Designing a minibinder against tropinone reductase

This site on tropinone reductase from Fagaceae poses a mixed chemical problem. An exposed strand edge offers backbone hydrogen bonds, while the surrounding surface combines nonpolar side chains with polar ones that are costly to bury without a partner. A 69-residue minibinder meets it with both helices and strands. All structures here are predicted, and the outcomes are calculated from them rather than measured.

Target sequence, which may be only part of the enzyme: MPDAEIGNRESRWSLQGMTALVTGGTKGIGYAVVEELASLGASIHTCSRDEAQLNVCLHEWKAKGFQVTSSVCDVASQAQ

Starting binder: QETLWERFKRNAREAFREKGISDERVDLALDAIERLFRSGLLRDGATVVILMRPDDGKSPVLVFVFEDQ

Predicted complex (target, then binder):
Amino acid sequence: MPDAEIGNRESRWSLQGMTALVTGGTKGIGYAVVEELASLGASIHTCSRDEAQLNVCLHEWKAKGFQVTSSVCDVASQAQ
Amino acid sequence: QETLWERFKRNAREAFREKGISDERVDLALDAIERLFRSGLLRDGATVVILMRPDDGKSPVLVFVFEDQ
């Protein structure tokens, strides 16, 4: 995306009304996915095994007006 | 009592019920995540993304899997 159009992202693309489950949303690719989808209007439910990091991310996301909910969970360990 | 996985599932159902997604659709998505991780094909730390529209049972559920190398 051209930098000049970042401020109009919501008017050009919208995921308003869409929902997403994202595993491991507090770091790495998962974090980037949560940021991108939520910034486009999607509602996200995510997880992380690191409760402290999750709480930090949730405060940041709420401050940005993102619709994100979460639970502490280690999905890989659960499946084992 | 309630495992962290069970709590995650319960919270996901509640969050998406408010957005018009049925428990059945959420449960299918949660089952897909669980099956993918149980398959042994994903690394620890893989990201699974399930994207759904609110509604009507006609909309596709999109599944994306990312692995950081």

Trial 1. Binder L4, in the first helix, only grazes target V72 and C73. What does L4→Q do?

Result: The design ranks better, and Q4 is carried forward. Glutamine rests against target C73. Its longer reach and polar tip may suit this partly exposed edge of the interface.

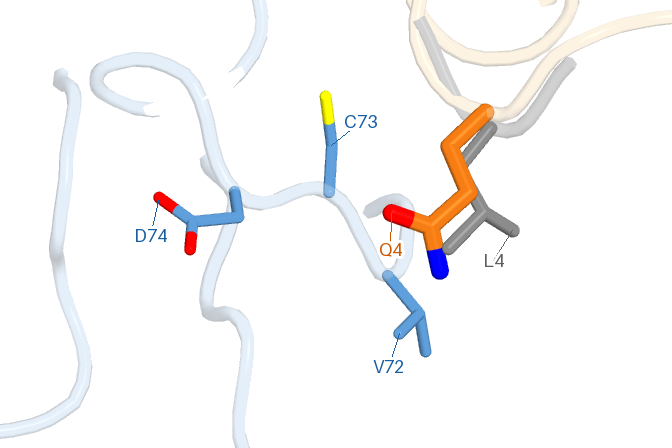
L4→Q near target V72, C73 and D74, with the old side chain gray, the new one orange and target residues blue. Each close-up shows one of several predicted models, with close polar atoms joined by dashes; a bond that most other predictions lack is treated as absent in the text.

Trial 2. Binder W5, in the first helix, lies against target V75 and Q78, while V48, in the first strand, hydrogen-bonds through its backbone to target T23. How does W5→Y/V48→N fare?

Result: Predicted affinity falls sharply, and the binder can no longer be placed reliably. A smaller ring may cover less surface, and asparagine favors strands less than valine does, but either replacement could be responsible. Neither is kept.

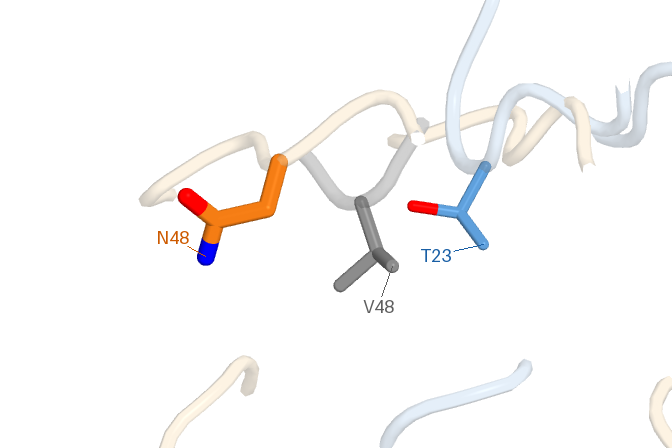
V48→N near target T23, with the variant laid onto the earlier design's pose.

Trial 3. The ring of binder F8, in the first helix, sits among target H45, C47, S71 and C73. What follows from F8→Q?

Result: The variant ranks far lower and is dropped. With no dependable pose, its contacts are unknown. A flexible amide is probably a poor substitute for a broad nonpolar ring here.

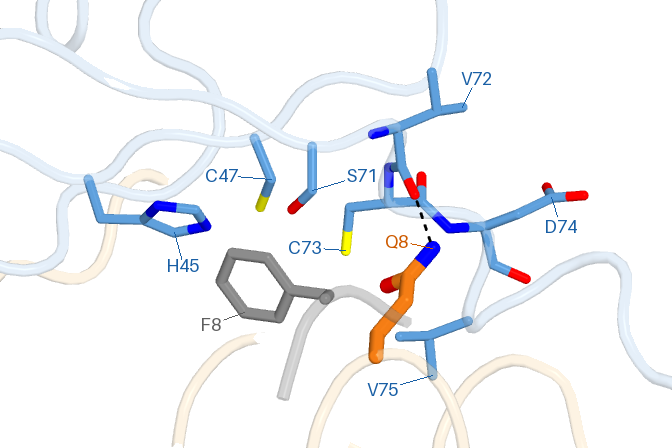
F8→Q beside target H45, C47, S71 and C73.

Trial 4. Binder A12, in the first helix, touches target H45, while binder loop residue D44 has no consistent partner in the best design so far. What is the effect of A12→T/D44→E?

Result: Predicted affinity rises, and both replacements join Q4 in the best design so far. T12 still touches target H45, and E44 brushes target A76. Nearby, binder F8 trades target H45 for L21 and V75, and binder W5 reaches target A79, although binder F16 and I21 give up some contact. Better seating of the helix may explain the gain, but neither replacement can be credited alone.

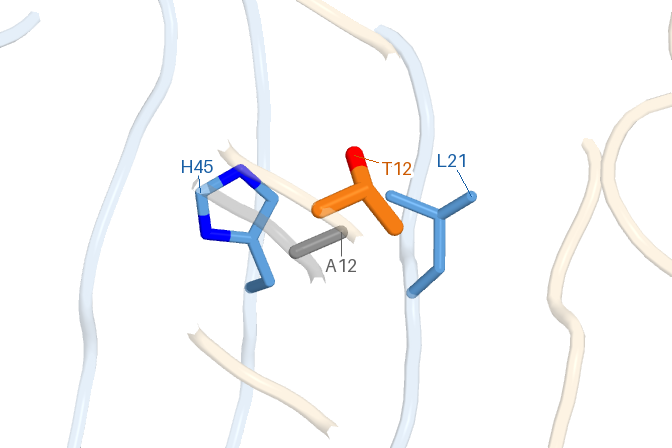
A12→T with target L21 and H45.

Trial 5. Binder L51, in the first strand, nestles against target M18 and A20. Where does L51→Y rank?

Result: It ranks far worse, so L51 stays. Tyrosine keeps target M18 but loses A20, and binder V49 and F66 both lose target V33. The bulky ring may disturb how the strands sit, at a cost that a new salt bridge from binder E44 to target R49 does not offset.

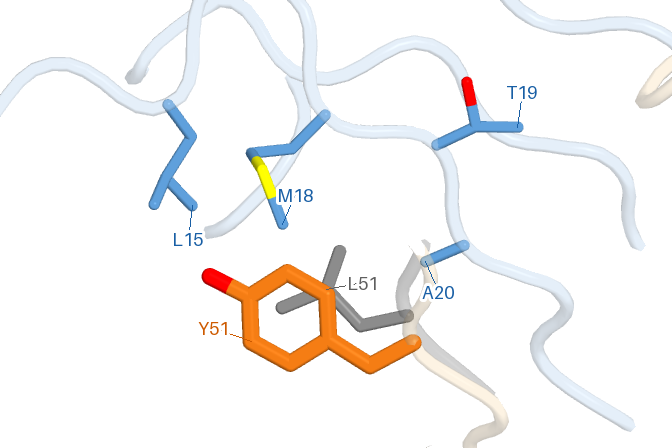
L51→Y near target L15, M18, T19 and A20.

Trial 6. Binder F37, in the second helix, covers target V75, A76 and A79. What happens with F37→L?

Result: Predicted affinity decreases, and F37 is retained. Leucine reaches target V75 and A79 but not A76, and binder W5 and F8 lose target A79 and V75, respectively. The smaller side chain seems to cover this patch less fully, with effects on its neighbors.

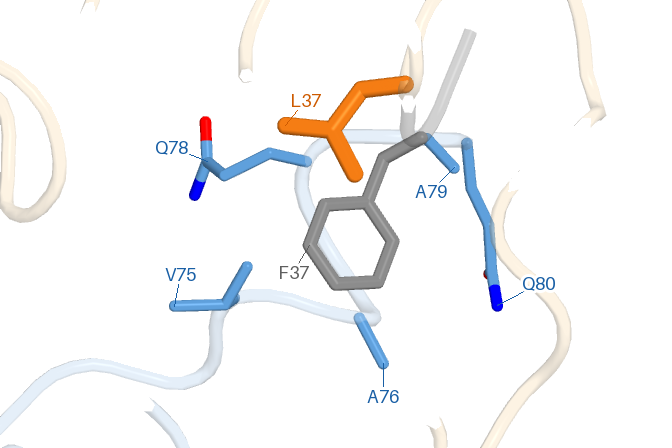
F37→L facing target V75, A76 and A79.

Trial 7. Binder K19, in the first helix, lies along target T19 and S43 and hydrogen-bonds to Q67. Binder I50, in the first strand, meets target L21 through both side-chain packing and a backbone hydrogen bond. How does K19→Q/I50→L compare?

Result: The pair ranks lower and is set aside. Q19 keeps the packing but lacks the bond to target Q67, while L50 preserves the contacts with target L21. The missing bond may matter, though this trial cannot separate the replacements.

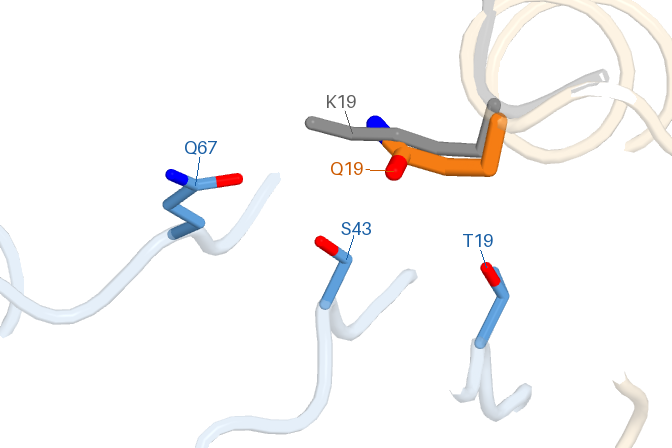
K19→Q beside target T19, S43 and Q67.

Trial 8. Binder I50 touches target L21 and pairs with its backbone. What does I50→L do alone?

Result: Predicted affinity falls, so I50 stays. Leucine has the same direct contacts, which therefore do not explain the result. Elsewhere, binder T47 loses its packing against target G30, and binder F66 loses target V33. Isoleucine branches next to the backbone, a shape that favors strands and may steady this one.

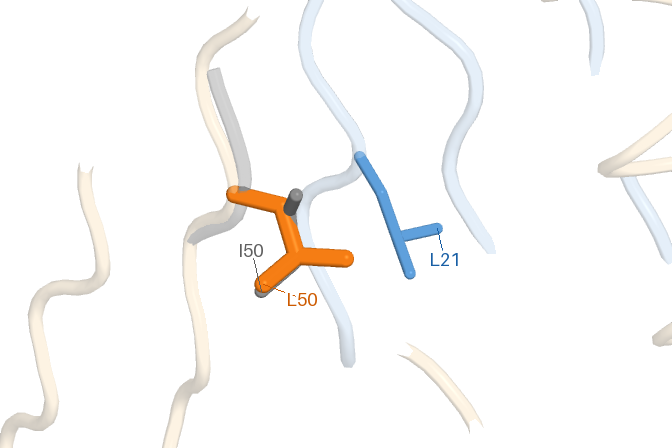
I50→L next to target L21.

Trial 9. The ring of binder F37 spans target V75, A76 and A79. How does F37→I fare?

Result: This design ranks worse and is not kept. Isoleucine touches target V75, Q78 and A79 but misses A76, and binder W5 and F8 lose the same contacts as in trial 6. Being nonpolar appears insufficient here, and the ring's size or flatness probably matters.

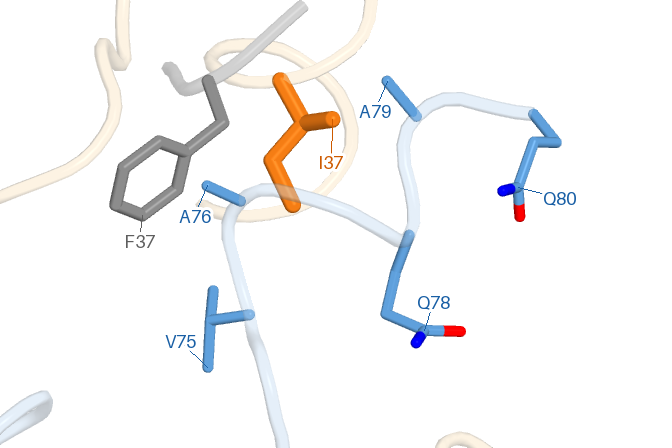
F37→I facing target V75, A76, Q78 and A79.

Trial 10. Binder K19 contacts target T19, S43 and Q67, and binder F37 rests on target V75, A76 and A79. What comes of K19→Q/F37→Q?

Result: Predicted affinity decreases, and neither replacement is adopted. Q19 hydrogen-bonds to target S43 instead of Q67, while Q37 exchanges the ring's packing for a hydrogen bond to the backbone of target V75. The new bonds apparently do not repay what is lost, though each replacement's share is unclear.

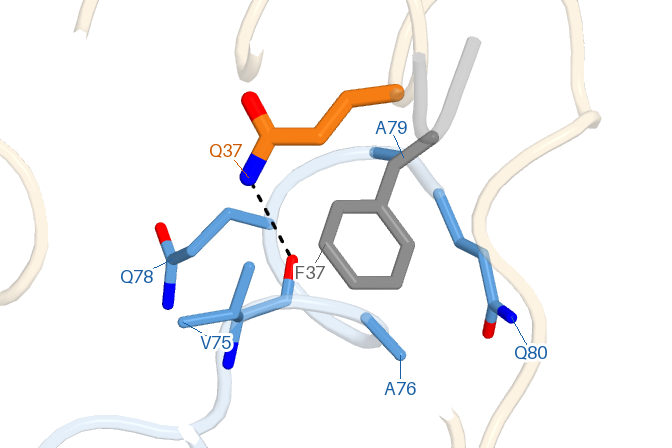
F37→Q near target V75, A76 and A79.

Trial 11. Binder A15, in the first helix, touches target H45, and binder I50 pairs with target L21. Where does A15→S/I50→L rank?

Result: It ranks far lower and is discarded. S15 keeps target H45 and adds a hydrogen bond to T69, while L50 holds its contacts with target L21. The drop exceeds that for I50→L alone, suggesting that serine adds a cost in this combination, perhaps because it favors helices less than alanine does.

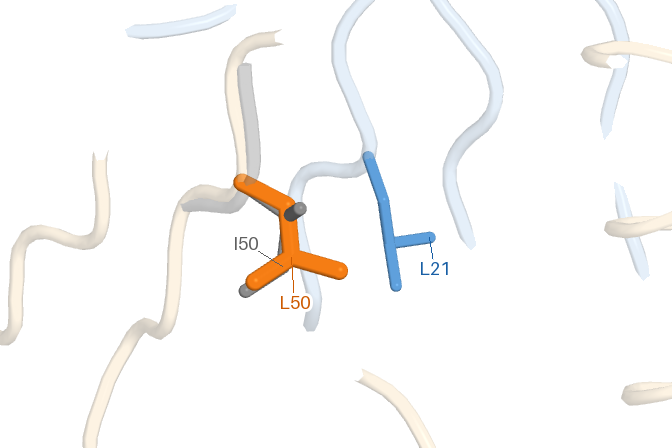
I50→L beside target L21.

Trial 12. Binder F37 lies over target V75, A76 and A79, and binder I50 sits against target L21. What is the effect of F37→Q/I50→L?

Result: Predicted affinity falls steeply, leaving the best design so far unchanged. Q37 bonds to the backbone of target V75 without the ring's packing, and L50 still pairs with target L21. Reduced nonpolar coverage plausibly adds to the cost already seen for I50→L.

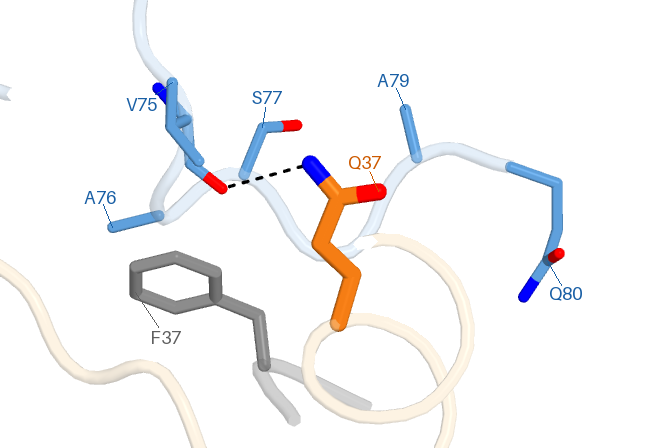
F37→Q with target V75, A76, S77 and A79.

Trial 13. Binder F37 contacts target V75, A76 and A79. What does F37→Q do by itself?

Result: The variant ranks worse, and F37 remains. Glutamine touches target V75 and bonds to its backbone but no longer reaches A76 or A79. Like leucine and isoleucine, it seems unable to match the ring's coverage. The milder drop than in trial 12 suggests that both replacements contribute there.

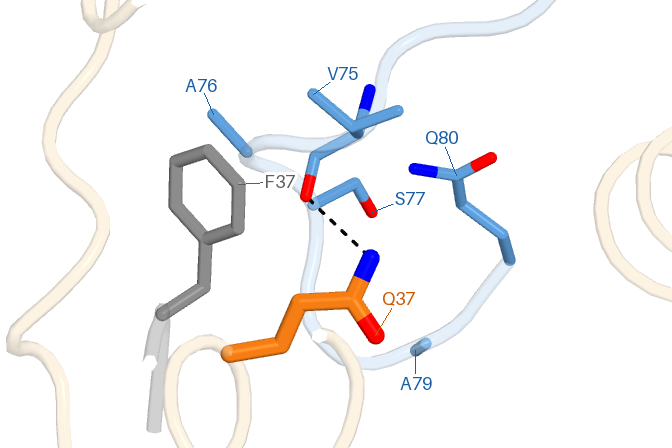
F37→Q alongside target V75, A76, A79 and Q80.

Trial 14. Binder F8 now sits among target L21, C47, S71, C73 and V75. How does F8→Y compare?

Result: There is a large decrease in predicted affinity, so F8 stays. Tyrosine keeps target C47, S71 and C73 but loses the nonpolar L21 and V75. Together with F8→Q, this suggests a snug pocket that tolerates polar groups poorly, even a hydroxyl on the same ring.

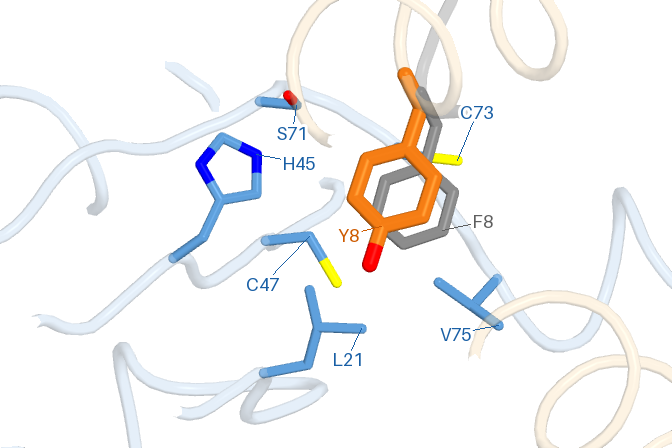
F8→Y among target L21, C47, S71, C73 and V75.

Trial 15. Binder I33, in the second helix, makes only glancing contact with target L21 and V75. What follows from I33→Y?

Result: The design ranks much lower and is dropped. Tyrosine presses against target T23 and V75, but binder Q4 loses target C73, binder N11 loses its hydrogen bond to target S71, and binder F66 loses target V33. The extra bulk may wedge other parts of the interface apart.

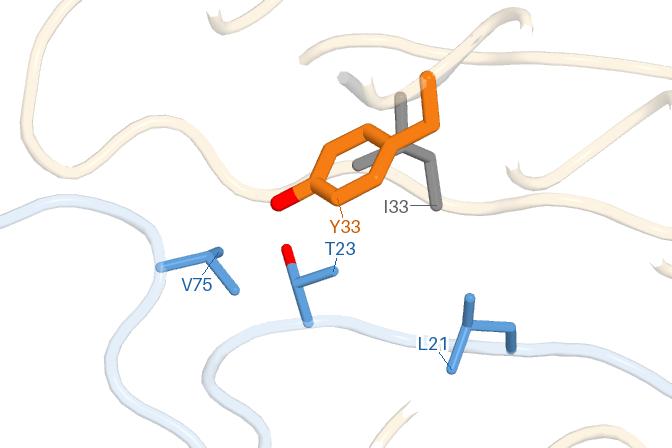
I33→Y near target L21, T23 and V75.

Trial 16. Binder I50 pairs with target L21, while binder V65, in the second strand, has no regular contact with the target. What happens with I50→L/V65→L?

Result: Predicted affinity falls, and neither replacement is kept. L50 retains target L21, and L65 finds no partner. As in trial 8, binder T47 and F66 lose their packing against target G30 and V33, so I50→L could account for the outcome.

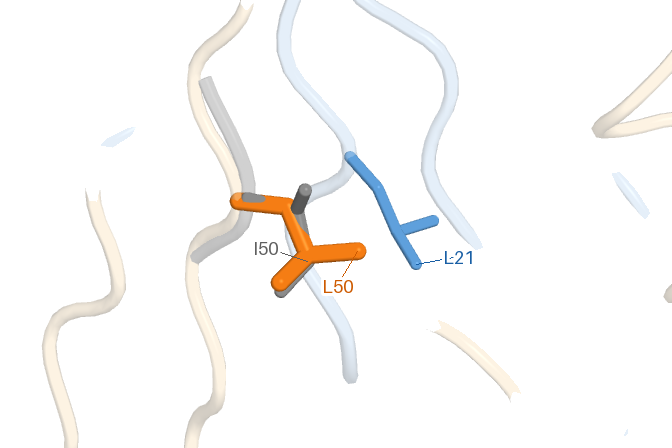
I50→L against target L21.

The best design overall comes from trial 4 and carries L4→Q/A12→T/D44→E. It ranks far better than the starting binder, and its interface is predicted with confidence.

Final binder: QETQWERFKRNTREAFREKGISDERVDLALDAIERLFRSGLLREGATVVILMRPDDGKSPVLVFVFEDQ

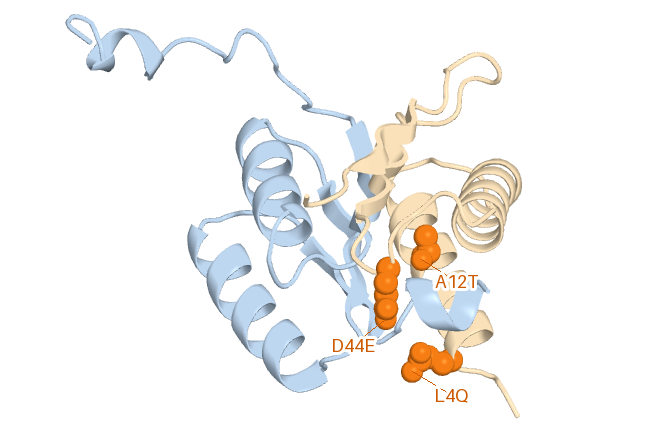
The whole final complex, with the target pale blue, the binder pale orange and the side chains from L4→Q/A12→T/D44→E as orange spheres.

The predictions favor a binder whose strand pairs with the target's, with the backbones of binder V48, I50 and M52 bonding to target T23, L21 and T19. Along that binder strand, they prefer isoleucine to leucine at 50 and leucine to tyrosine at 51. On the helices, they favor phenylalanine at 8, in the pocket around target L21, C73 and V75, and at 37, across target V75, A76 and A79. Binder W5 and F16 extend this aromatic surface, and N11 and K19 supply hydrogen bonds, although none of these is tested alone.

Polar side chains appear to suit the rim, where glutamine is favored at binder position 4, while T12 and E44 are supported only as a pair. The predictions argue against polar groups at binder position 8, smaller or polar side chains at 37, bulky tyrosine at 33 or 51, and probably serine at 15. They favor keeping the close nonpolar fit over trading it for a new hydrogen bond or salt bridge.